# Antibody Fv substitutions at the surface of an MmcQ/YjbR family protein

The target was an MmcQ/YjbR family DNA-binding protein from Euryhalocaulis, or possibly one domain of it: MTLDEFNAACGALQATDLTHPFGPETFIWKVGGKMFAGGSQPAGQGFAKVSFKVPDDTFEILTQEDGVIPAPYMARAKWIQVATADGMANDAIADYLAFSHKTYAAKLTRAKRAELGLD

The starting binder was an antibody Fv with these heavy and light variable domains: VH: QVQLVQSGGGVVQPGRSLKLSCLASGYDFSESWFNWVKQRPGRGLEWIGRIYPGSGETHYNQDFKDRFTISRDKSKNTLYLQMNSLRPEDTAVYYCARLIFWGGLDWGQGTLVTVSS VL: DIQMTQSPSTLSASVGDRVTITCKASENVYDLLSWYQQKPGKAPKLLIYGDDILHTGVPSRFSGSGSGTDFTLTISSLQPDDFATYYCGQTESPPYTFGQGTKVEVK

Predicted complex (target, then binder):
């Protein structure tokens, strides 16, 4: 997944904002102010390293795959990082991004979710 | 894994200058914010400023901006804090700290600066 | 500037006690709130970041909660190694700011 593809997938999800709290080269996507995904593209690479929340049981399975690691600094929260170009197919990444988005949107107050048009 | 190793402290007379160093060993030196933080004896933590080594962009706490300058040398993976016109109230431990991905500060060991006659 | 207010300033506790420290931000810091432990003569140690994420090697008796402006650090069962000073800090926007600290000491 390229960085442009990652940003397009995150931006297509409801009530999302792109931010750069950790530097201009790191892309942090939030839903209602909660971080749900992050990406960066290493210099000279044709792909982005992308990180997001997965289901707890899925975390244990996915982190045994080549090119998928526990997300740096987020392993205890069961986030993975797709660290290689072949680590995960784009449609699988998009499905997990939607899961991560739903997980963090559910942590918002009922009033805030209603304001943002979230289910 | 990033390690921050600090040096350059010591005892100096009022009105003199001192340059602190912070060696960062890690993979993202050019892609992280690095910070300087002051802690006076028995006091809390006071942020001095930060630098993004990739661009050299800096931001300062206004209380320090007139006397303190943050810089880096990318070829040495090293951050610097230049402290000018030192006063007795500048006596403190000075920390460099990296802003980690997802927030939080990861701290060096600290450098003691003592300003006295 | 975002002001961070911790309470209490000092807390006396015994091994096995549940300890709760609170931190209030003057403005919304979203989830960019962190907790640090500092022992005399040592650098601050990152415990929790992203308001509730435990840093590597931090025991599970530590937990963070809250969001926005009101945050809590909890130690579920205090251990001898936990007597220290604790700080909250925000990295939402410069200048980065810290609470004044909470000293947890032996009762």
């Amino acid at each position: 997944m390229t960085l442009d593809e990652f940003n397009a997938a995150c931006g297509a999800l409801q009530a999302t904002d792109l931010t750069h709290p950790f530097g201009p080269e790191t892309f942090i996507w939030k839903v209602g102010g909660k971080m749900f995904a992050g990406g960066s593209q290493p210099a000279g690479q044709g792909f982005a390293k992308v990180s997001f929340k997965v289901p707890d049981d899925t975390f244990e399975i996915l982190t045994q795959e080549d090119g998928v690691i526990p997300a740096p600094y987020m392993a205890r929260a069961k986030w993975i990082q797709v660290a290689t170009a072949d680590g995960m197919a784009n449609d699988a990444i998009a499905d997990y991004l939607a899961f991560s988005h739903k997980t963090y949107a559910a942590k918002l107050t009922r009033a805030k979710r209603a304001e943002l048009g979230l289910d | 894994q990033v390690q921050l190793v600090q040096s350059g402290g010591g005892v100096v007379q009022p009105g003199r200058s001192l340059k602190l160093s912070c060696l960062a060993s890690g993979y993202d030196f050019s892609e992280s914010w690095f910070n300087w933080v002051k802690q006076r004896p028995g006091r809390g933590l006071e942020w001095i400023g930060r630098i993004y080594p990739g661009s050299g962009e800096t931001h300062y706490n206004q209380d320090f901006k007139d006397r303190f300058t943050i810089s880096r040398d990318k070829s040495k993976n090293t951050l610097y804090l230049q402290m000018n016109s030192l006063r007795p109230e500048d006596t403190a431990v000075y920390y460099c700290a990296r802003l980690i991905f997802w927030g939080g500060l990861d701290w060096g060991q600290g450098t003691l600066v003592t300003v006295s006659s | 500037d975002i002001q961070m207010t911790q309470s209490p300033s000092t807390l006396s506790a015994s091994v096995g006690d549940r300890v709760t420290i609170t931190c209030k931000a003057s403005e919304n810091v979203y989830d960019l709130l962190s907790w640090y432990q500092q022992k005399p003569g040592k650098a601050p140690k990152l415990l929790i970041y992203g308001d509730d994420i435990l840093h590597t090697g931090v025991p599970s008796r530590f937990s963070g909660s809250g969001s926005g402006t009101d945050f809590t650090l909890t130690i579920s069962s205090l251990q001898p190694d936990d007597f220290a000073t604790y700080y909250c800090g925000q990295t939402e926007s410069p200048p980065y700011t810290f609470g004044q600290g909470t000293k947890v000491e032996v009762k």

The site combined a loop running from P21 to T26, strand residues including I28, K30, M35 and W79, and a stretch containing Y73, M74 and R76. In the starting model, heavy-chain W102 lay against the strands and M74, while several heavy-chain side chains and light-chain L32 gathered around F22. The light chain also met M35 and the Y73 stretch.

None of these antibodies was made or assayed, so all structures and binding outcomes are computed. Numbering is sequential along each chain shown and follows no antibody convention. Binder residues are labelled heavy-chain or light-chain, and unlabelled residues belong to the target. Each candidate carried one substitution and was compared with the reference, the best design up to that point.

## The heavy-chain loops

The first candidate carried heavy-chain Y52L in CDR-H2, where the tyrosine had packed against G23 and P24. It came out far behind the starting design in the prediction, and the complex could not be modelled with confidence. Leucine is hydrophobic but lacks the broad, flat ring that may have suited this glycine-proline turn.

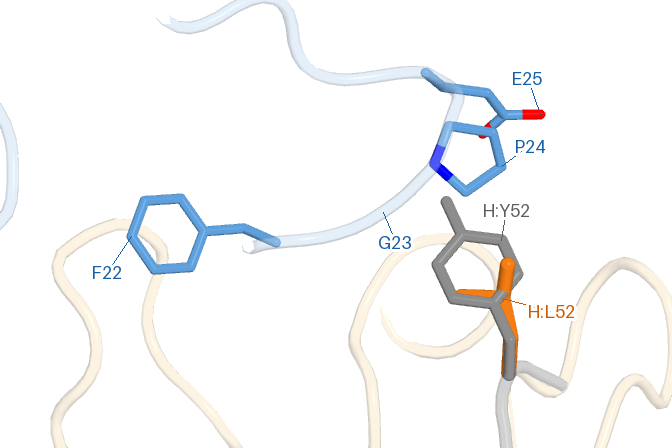
Heavy-chain Y52L overlaid on the reference pose near F22, G23, P24 and E25, with the old side chain in gray, the new one in orange and target residues in blue. Throughout, dashed lines are the polar contacts of just the one model drawn; the text follows the consensus of the predictions, so the two can differ.

Heavy-chain E31R reversed a charge in CDR-H1, where the glutamate had sat close to the equally negative E25. The modelled interaction got stronger, and this candidate became the reference. The arginine lay along E25, formed a salt bridge with it and hydrogen-bonded to the backbone of Q41. The gain probably came from turning a repulsion into an attraction, with a side chain long enough to reach a neighbouring loop as well.

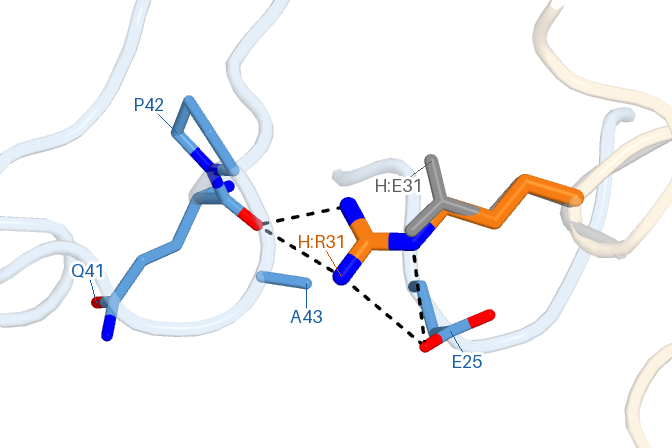
Heavy-chain E31R with target residues E25, Q41, P42 and A43.

In CDR-H3, heavy-chain G103D replaced a glycine that had only grazed F22. This candidate was a much poorer predicted binder, and no reliable placement on the target emerged. Glycine takes up little room and allows backbone angles that other residues resist. Either property could have mattered directly beside heavy-chain W102.

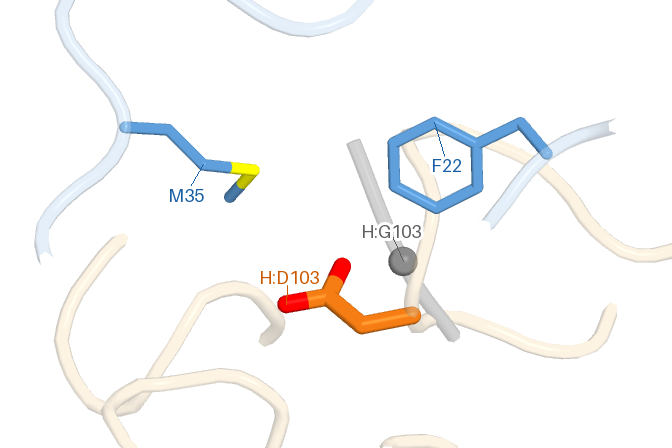
Heavy-chain G103D overlaid on the reference pose, with F22 and M35.

Heavy-chain R50L changed a CDR-H2 arginine that had made only marginal contact with P21. The candidate fell far behind in the prediction. The leucine had no consistent contact with the target, and the salt bridge between heavy-chain R31 and E25 disappeared. The arginine's own contact seemed too small to explain this, so it may have acted indirectly by supporting the surrounding loops.

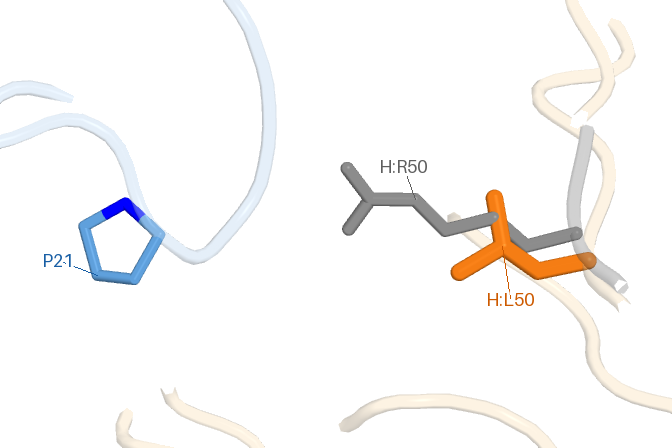
Heavy-chain R50L with target residue P21.

The next substitution was heavy-chain Y52I. In the current reference, the tyrosine hydrogen-bonded to E25 in addition to resting on G23 and P24. The isoleucine version was expected to be a weaker binder. The new side chain did not stay in contact with the target, and heavy-chain R31 no longer packed against E25. A salt bridge appeared between light-chain D51 and K34, but apparently did not make up for the loss of the ring and its hydroxyl.

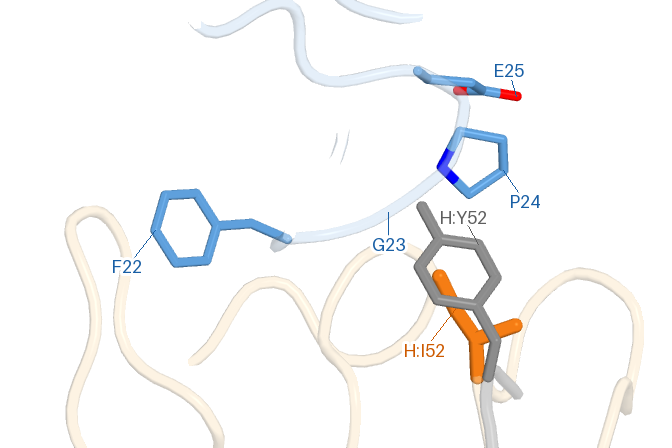
Heavy-chain Y52I beside the loop residues F22, G23, P24 and E25.

Heavy-chain G103Y put an aromatic ring in place of the glycine at the edge of F22. The modelled interaction became much weaker, and the pose was too uncertain to interpret. Since a small acid and a large aromatic had both fared badly, charge alone was an unlikely cause. Limited space or a need for glycine's flexibility fitted both results.

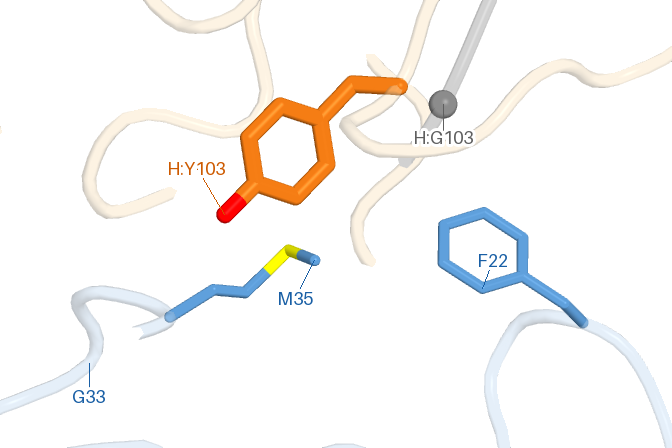
Heavy-chain G103Y with F22, G33 and M35.

## The light chain at M74 and M35

Light-chain I53V shortened by one carbon a CDR-L2 side chain that had packed against M74. The candidate came out ahead in the prediction and became the reference, now carrying both heavy-chain E31R and light-chain I53V. Valine kept the same contact with M74, so the contacts did not explain the gain. The smaller branched side chain may simply have fitted more easily.

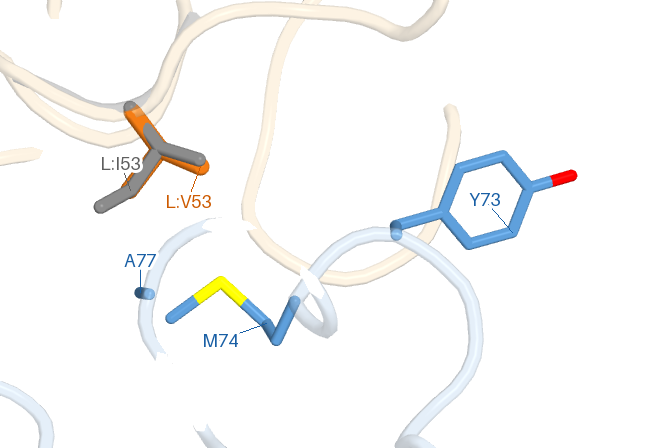
Light-chain I53V with Y73, M74 and A77.

In CDR-L1, light-chain D31L replaced an aspartate that had lain against M35 and hydrogen-bonded to its backbone. The result was expected to be a far weaker binder, and the model did not settle on a dependable pose. Leucine can pack against methionine, but its side chain cannot form hydrogen bonds. It may therefore have left a backbone group of the target covered and without a partner.

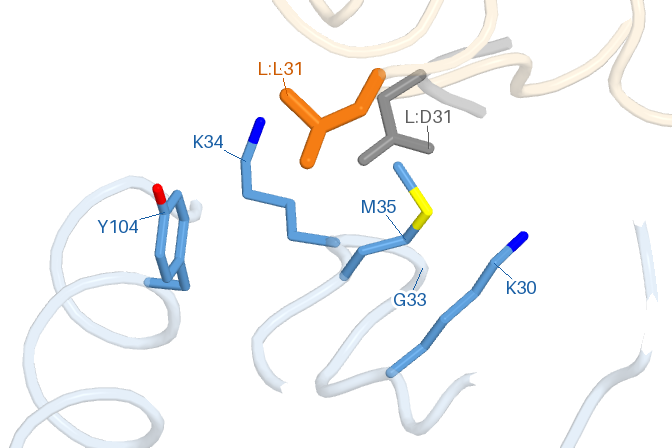
Light-chain D31L with K30, G33, K34, M35 and Y104.

Light-chain G50D added an acidic side chain in CDR-L2, where the glycine had just brushed M35. This was a poorer predicted binder than the reference. The aspartate made only faint contact with M35 and M74. Meanwhile, light-chain D31 lost both its hydrogen bond and its packing with M35, and light-chain L32 came away from P21. A carboxylate beside these methionines had no obvious partner and probably disturbed the adjacent CDR-L1 loop.

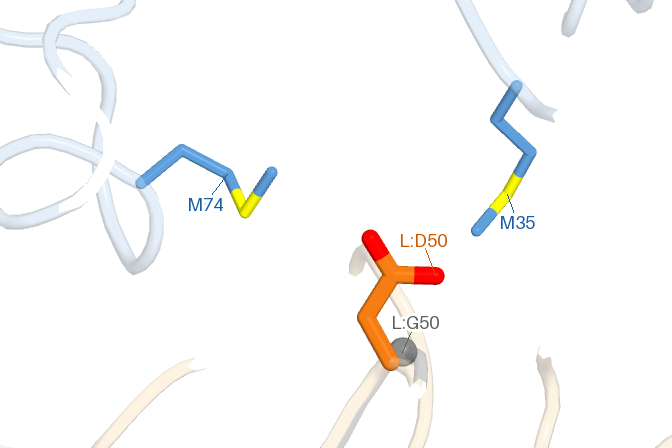
Light-chain G50D with the target methionines M35 and M74.

## Around the P21–E25 loop

Heavy-chain Y52F removed only the hydroxyl from the tyrosine that covered G23 and P24 and hydrogen-bonded to E25. In the prediction, the candidate came out far behind. Phenylalanine still packed on G23 and P24, but the hydrogen bond was gone, and heavy-chain R31 lost its packing on E25 and its hydrogen bond to Q41. The ring alone was thus not enough, and the hydroxyl may have helped to arrange the contacts around E25. The contacts did not show why isoleucine had cost less than this closer analogue.

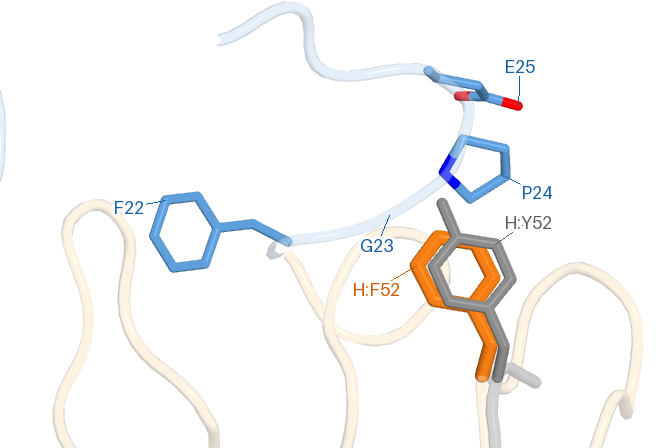
Heavy-chain Y52F with F22, G23, P24 and E25.

Light-chain L32Y enlarged a CDR-L1 leucine that had nestled among P21, F22 and M35. The modelled interaction got weaker. The tyrosine kept those contacts and also reached K30, packing against it and forming a hydrogen bond. However, heavy-chain W102 lost contact with A37 and G38, and light-chain D31 lost its hydrogen bond to the M35 backbone. The larger side chain probably made its new contacts at the expense of its neighbours' fit.

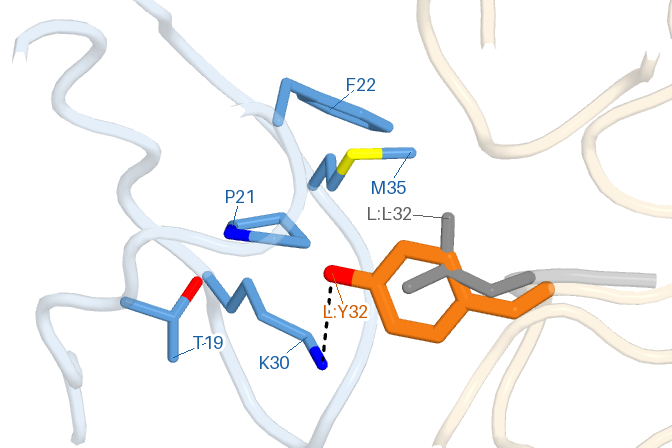
Light-chain L32Y with T19, P21, F22, K30 and M35.

Heavy-chain G103Y, at the glycine bordering F22, was then examined in the reference that included light-chain I53V. It was again a much poorer predicted binder, with no trustworthy pose. The light-chain change had evidently not relieved the constraint on this part of CDR-H3.

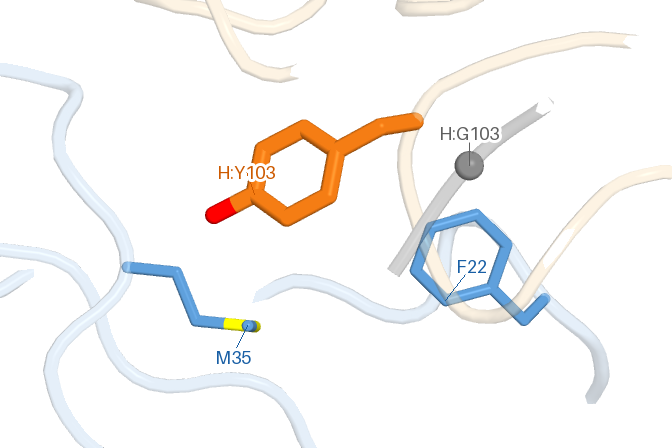
Heavy-chain G103Y with F22 and M35.

Heavy-chain Y52K offered a positive charge in place of the tyrosine that contacted G23, P24 and E25. The candidate was expected to be a far weaker binder, and its position on the target was uncertain. Lysine could in principle have paired with E25, but a flexible chain offers no flat face to the turn. Taken together, the variants here suggested a need for the ring and the hydroxyl in combination.

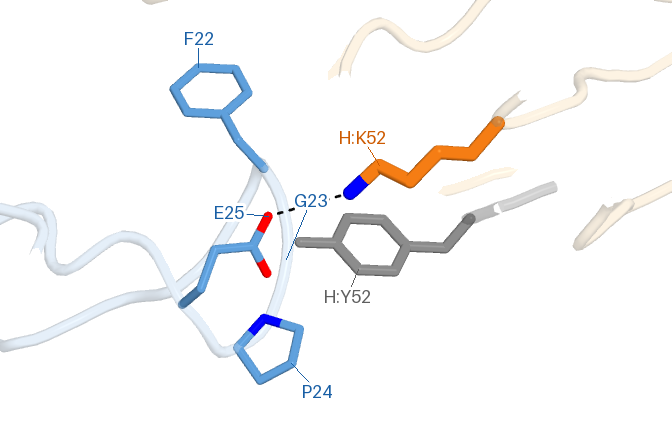
Heavy-chain Y52K near F22, G23, P24 and E25.

## F22, P24 and their neighbours

Heavy-chain F101D exchanged an aromatic residue in CDR-H3 for a small acidic one. The phenylalanine had touched F22, T26, I28 and Y73 in the starting design, but in the current reference it packed only on F22. The candidate came out ahead in the prediction and took over as the reference. The aspartate merely skimmed F22, T26 and Y73, while light-chain H55 regained the packing on Y73 seen in the starting model. Removing the bulky ring may have let nearby residues settle, although the aspartate's own contacts did not account for the gain.

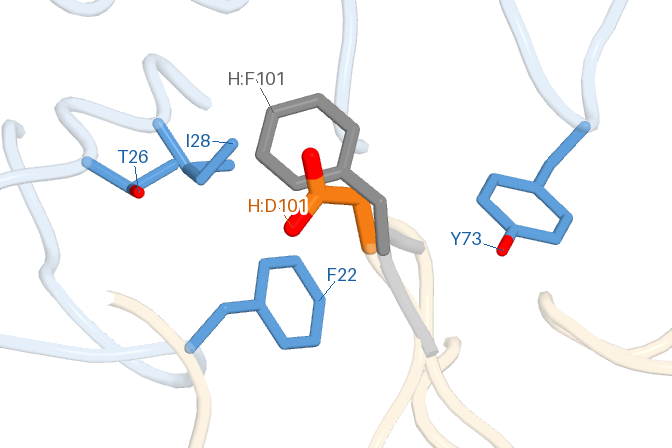
Heavy-chain F101D with F22, T26, I28 and Y73.

Light-chain L32R introduced a long, charged side chain where the leucine had rested against P21, F22 and M35. This made a poorer predicted binder. The arginine preserved that packing but brought its positive charge close to K30, which probably added repulsion. Together with the tyrosine result, this suggested that the position suited a compact, nonpolar residue.

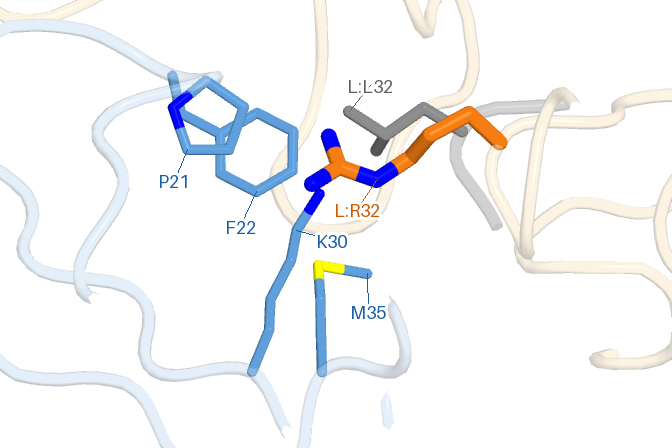
Light-chain L32R with P21, F22, K30 and M35.

Heavy-chain S55N altered a CDR-H2 serine that had no lasting contact with the target. The modelled interaction was essentially unchanged, and the reference was retained. The asparagine only just reached P24, and light-chain H55 lost its packing on Y73. The position appeared peripheral enough to accept either small polar residue. The result also cautioned against attributing much to that histidine contact.

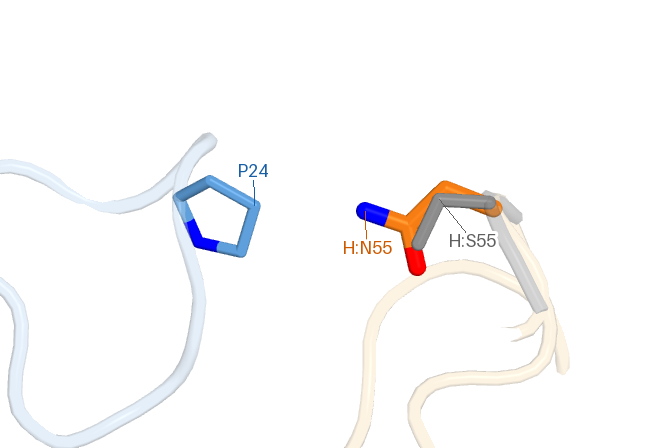
Heavy-chain S55N with target residue P24.

## The resulting interface

The best design combined heavy-chain E31R, light-chain I53V and heavy-chain F101D: VH: QVQLVQSGGGVVQPGRSLKLSCLASGYDFSRSWFNWVKQRPGRGLEWIGRIYPGSGETHYNQDFKDRFTISRDKSKNTLYLQMNSLRPEDTAVYYCARLIDWGGLDWGQGTLVTVSS VL: DIQMTQSPSTLSASVGDRVTITCKASENVYDLLSWYQQKPGKAPKLLIYGDDVLHTGVPSRFSGSGSGTDFTLTISSLQPDDFATYYCGQTESPPYTFGQGTKVEVK

It was a far better predicted binder than the starting Fv, and its interface was modelled with confidence. Heavy-chain R31 kept its bonds to E25 and Q41 and also packed on P42. On the light-chain side, salt bridges joined light-chain D31 and light-chain E92 to K30, and light-chain D51 to K34.

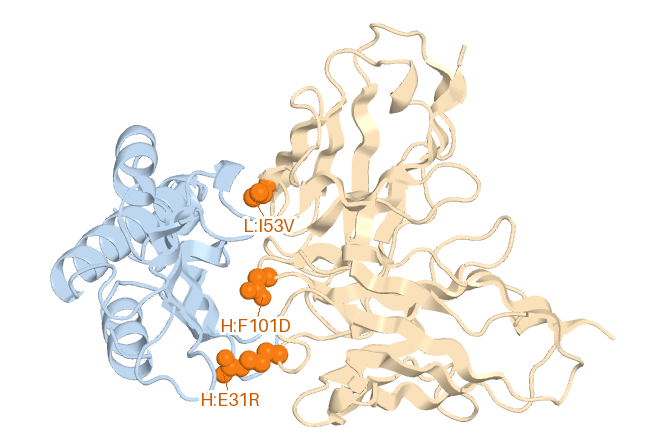
The whole final complex, with the target in pale blue, the binder in pale orange and the side chains that differ from the start as orange spheres.

## What the predictions favored

The predictions favored a hydrophobic centre bordered by matched charges. Heavy-chain W102 covered I28, M35, A37, G38, S51, M74 and W79, while heavy-chain W33 and heavy-chain L99 packed on F22. Heavy-chain R98 and light-chain Y49 hydrogen-bonded to Y73, and light-chain residues 54, 55 and 58 engaged R76. These positions carried much of the modelled interface, but they were not varied, so their best side chains remained untested.

Near E25, the predictions favored a long, positive side chain at heavy-chain 31 and a tyrosine, with both ring and hydroxyl, at heavy-chain 52. Near M35, they favored a hydrogen-bonding aspartate at light-chain 31 and a compact leucine at light-chain 32. Smaller side chains did better at light-chain 53, with valine against M74, and at heavy-chain 101, with aspartate in place of phenylalanine.

The features to avoid, by the same predictions, were like charges beside E25 or K30 and extra bulk at light-chain 32. Replacing the glycines at heavy-chain 103 and light-chain 50, or the arginine at heavy-chain 50, was also disfavored, even though all three made only slight contact with the target.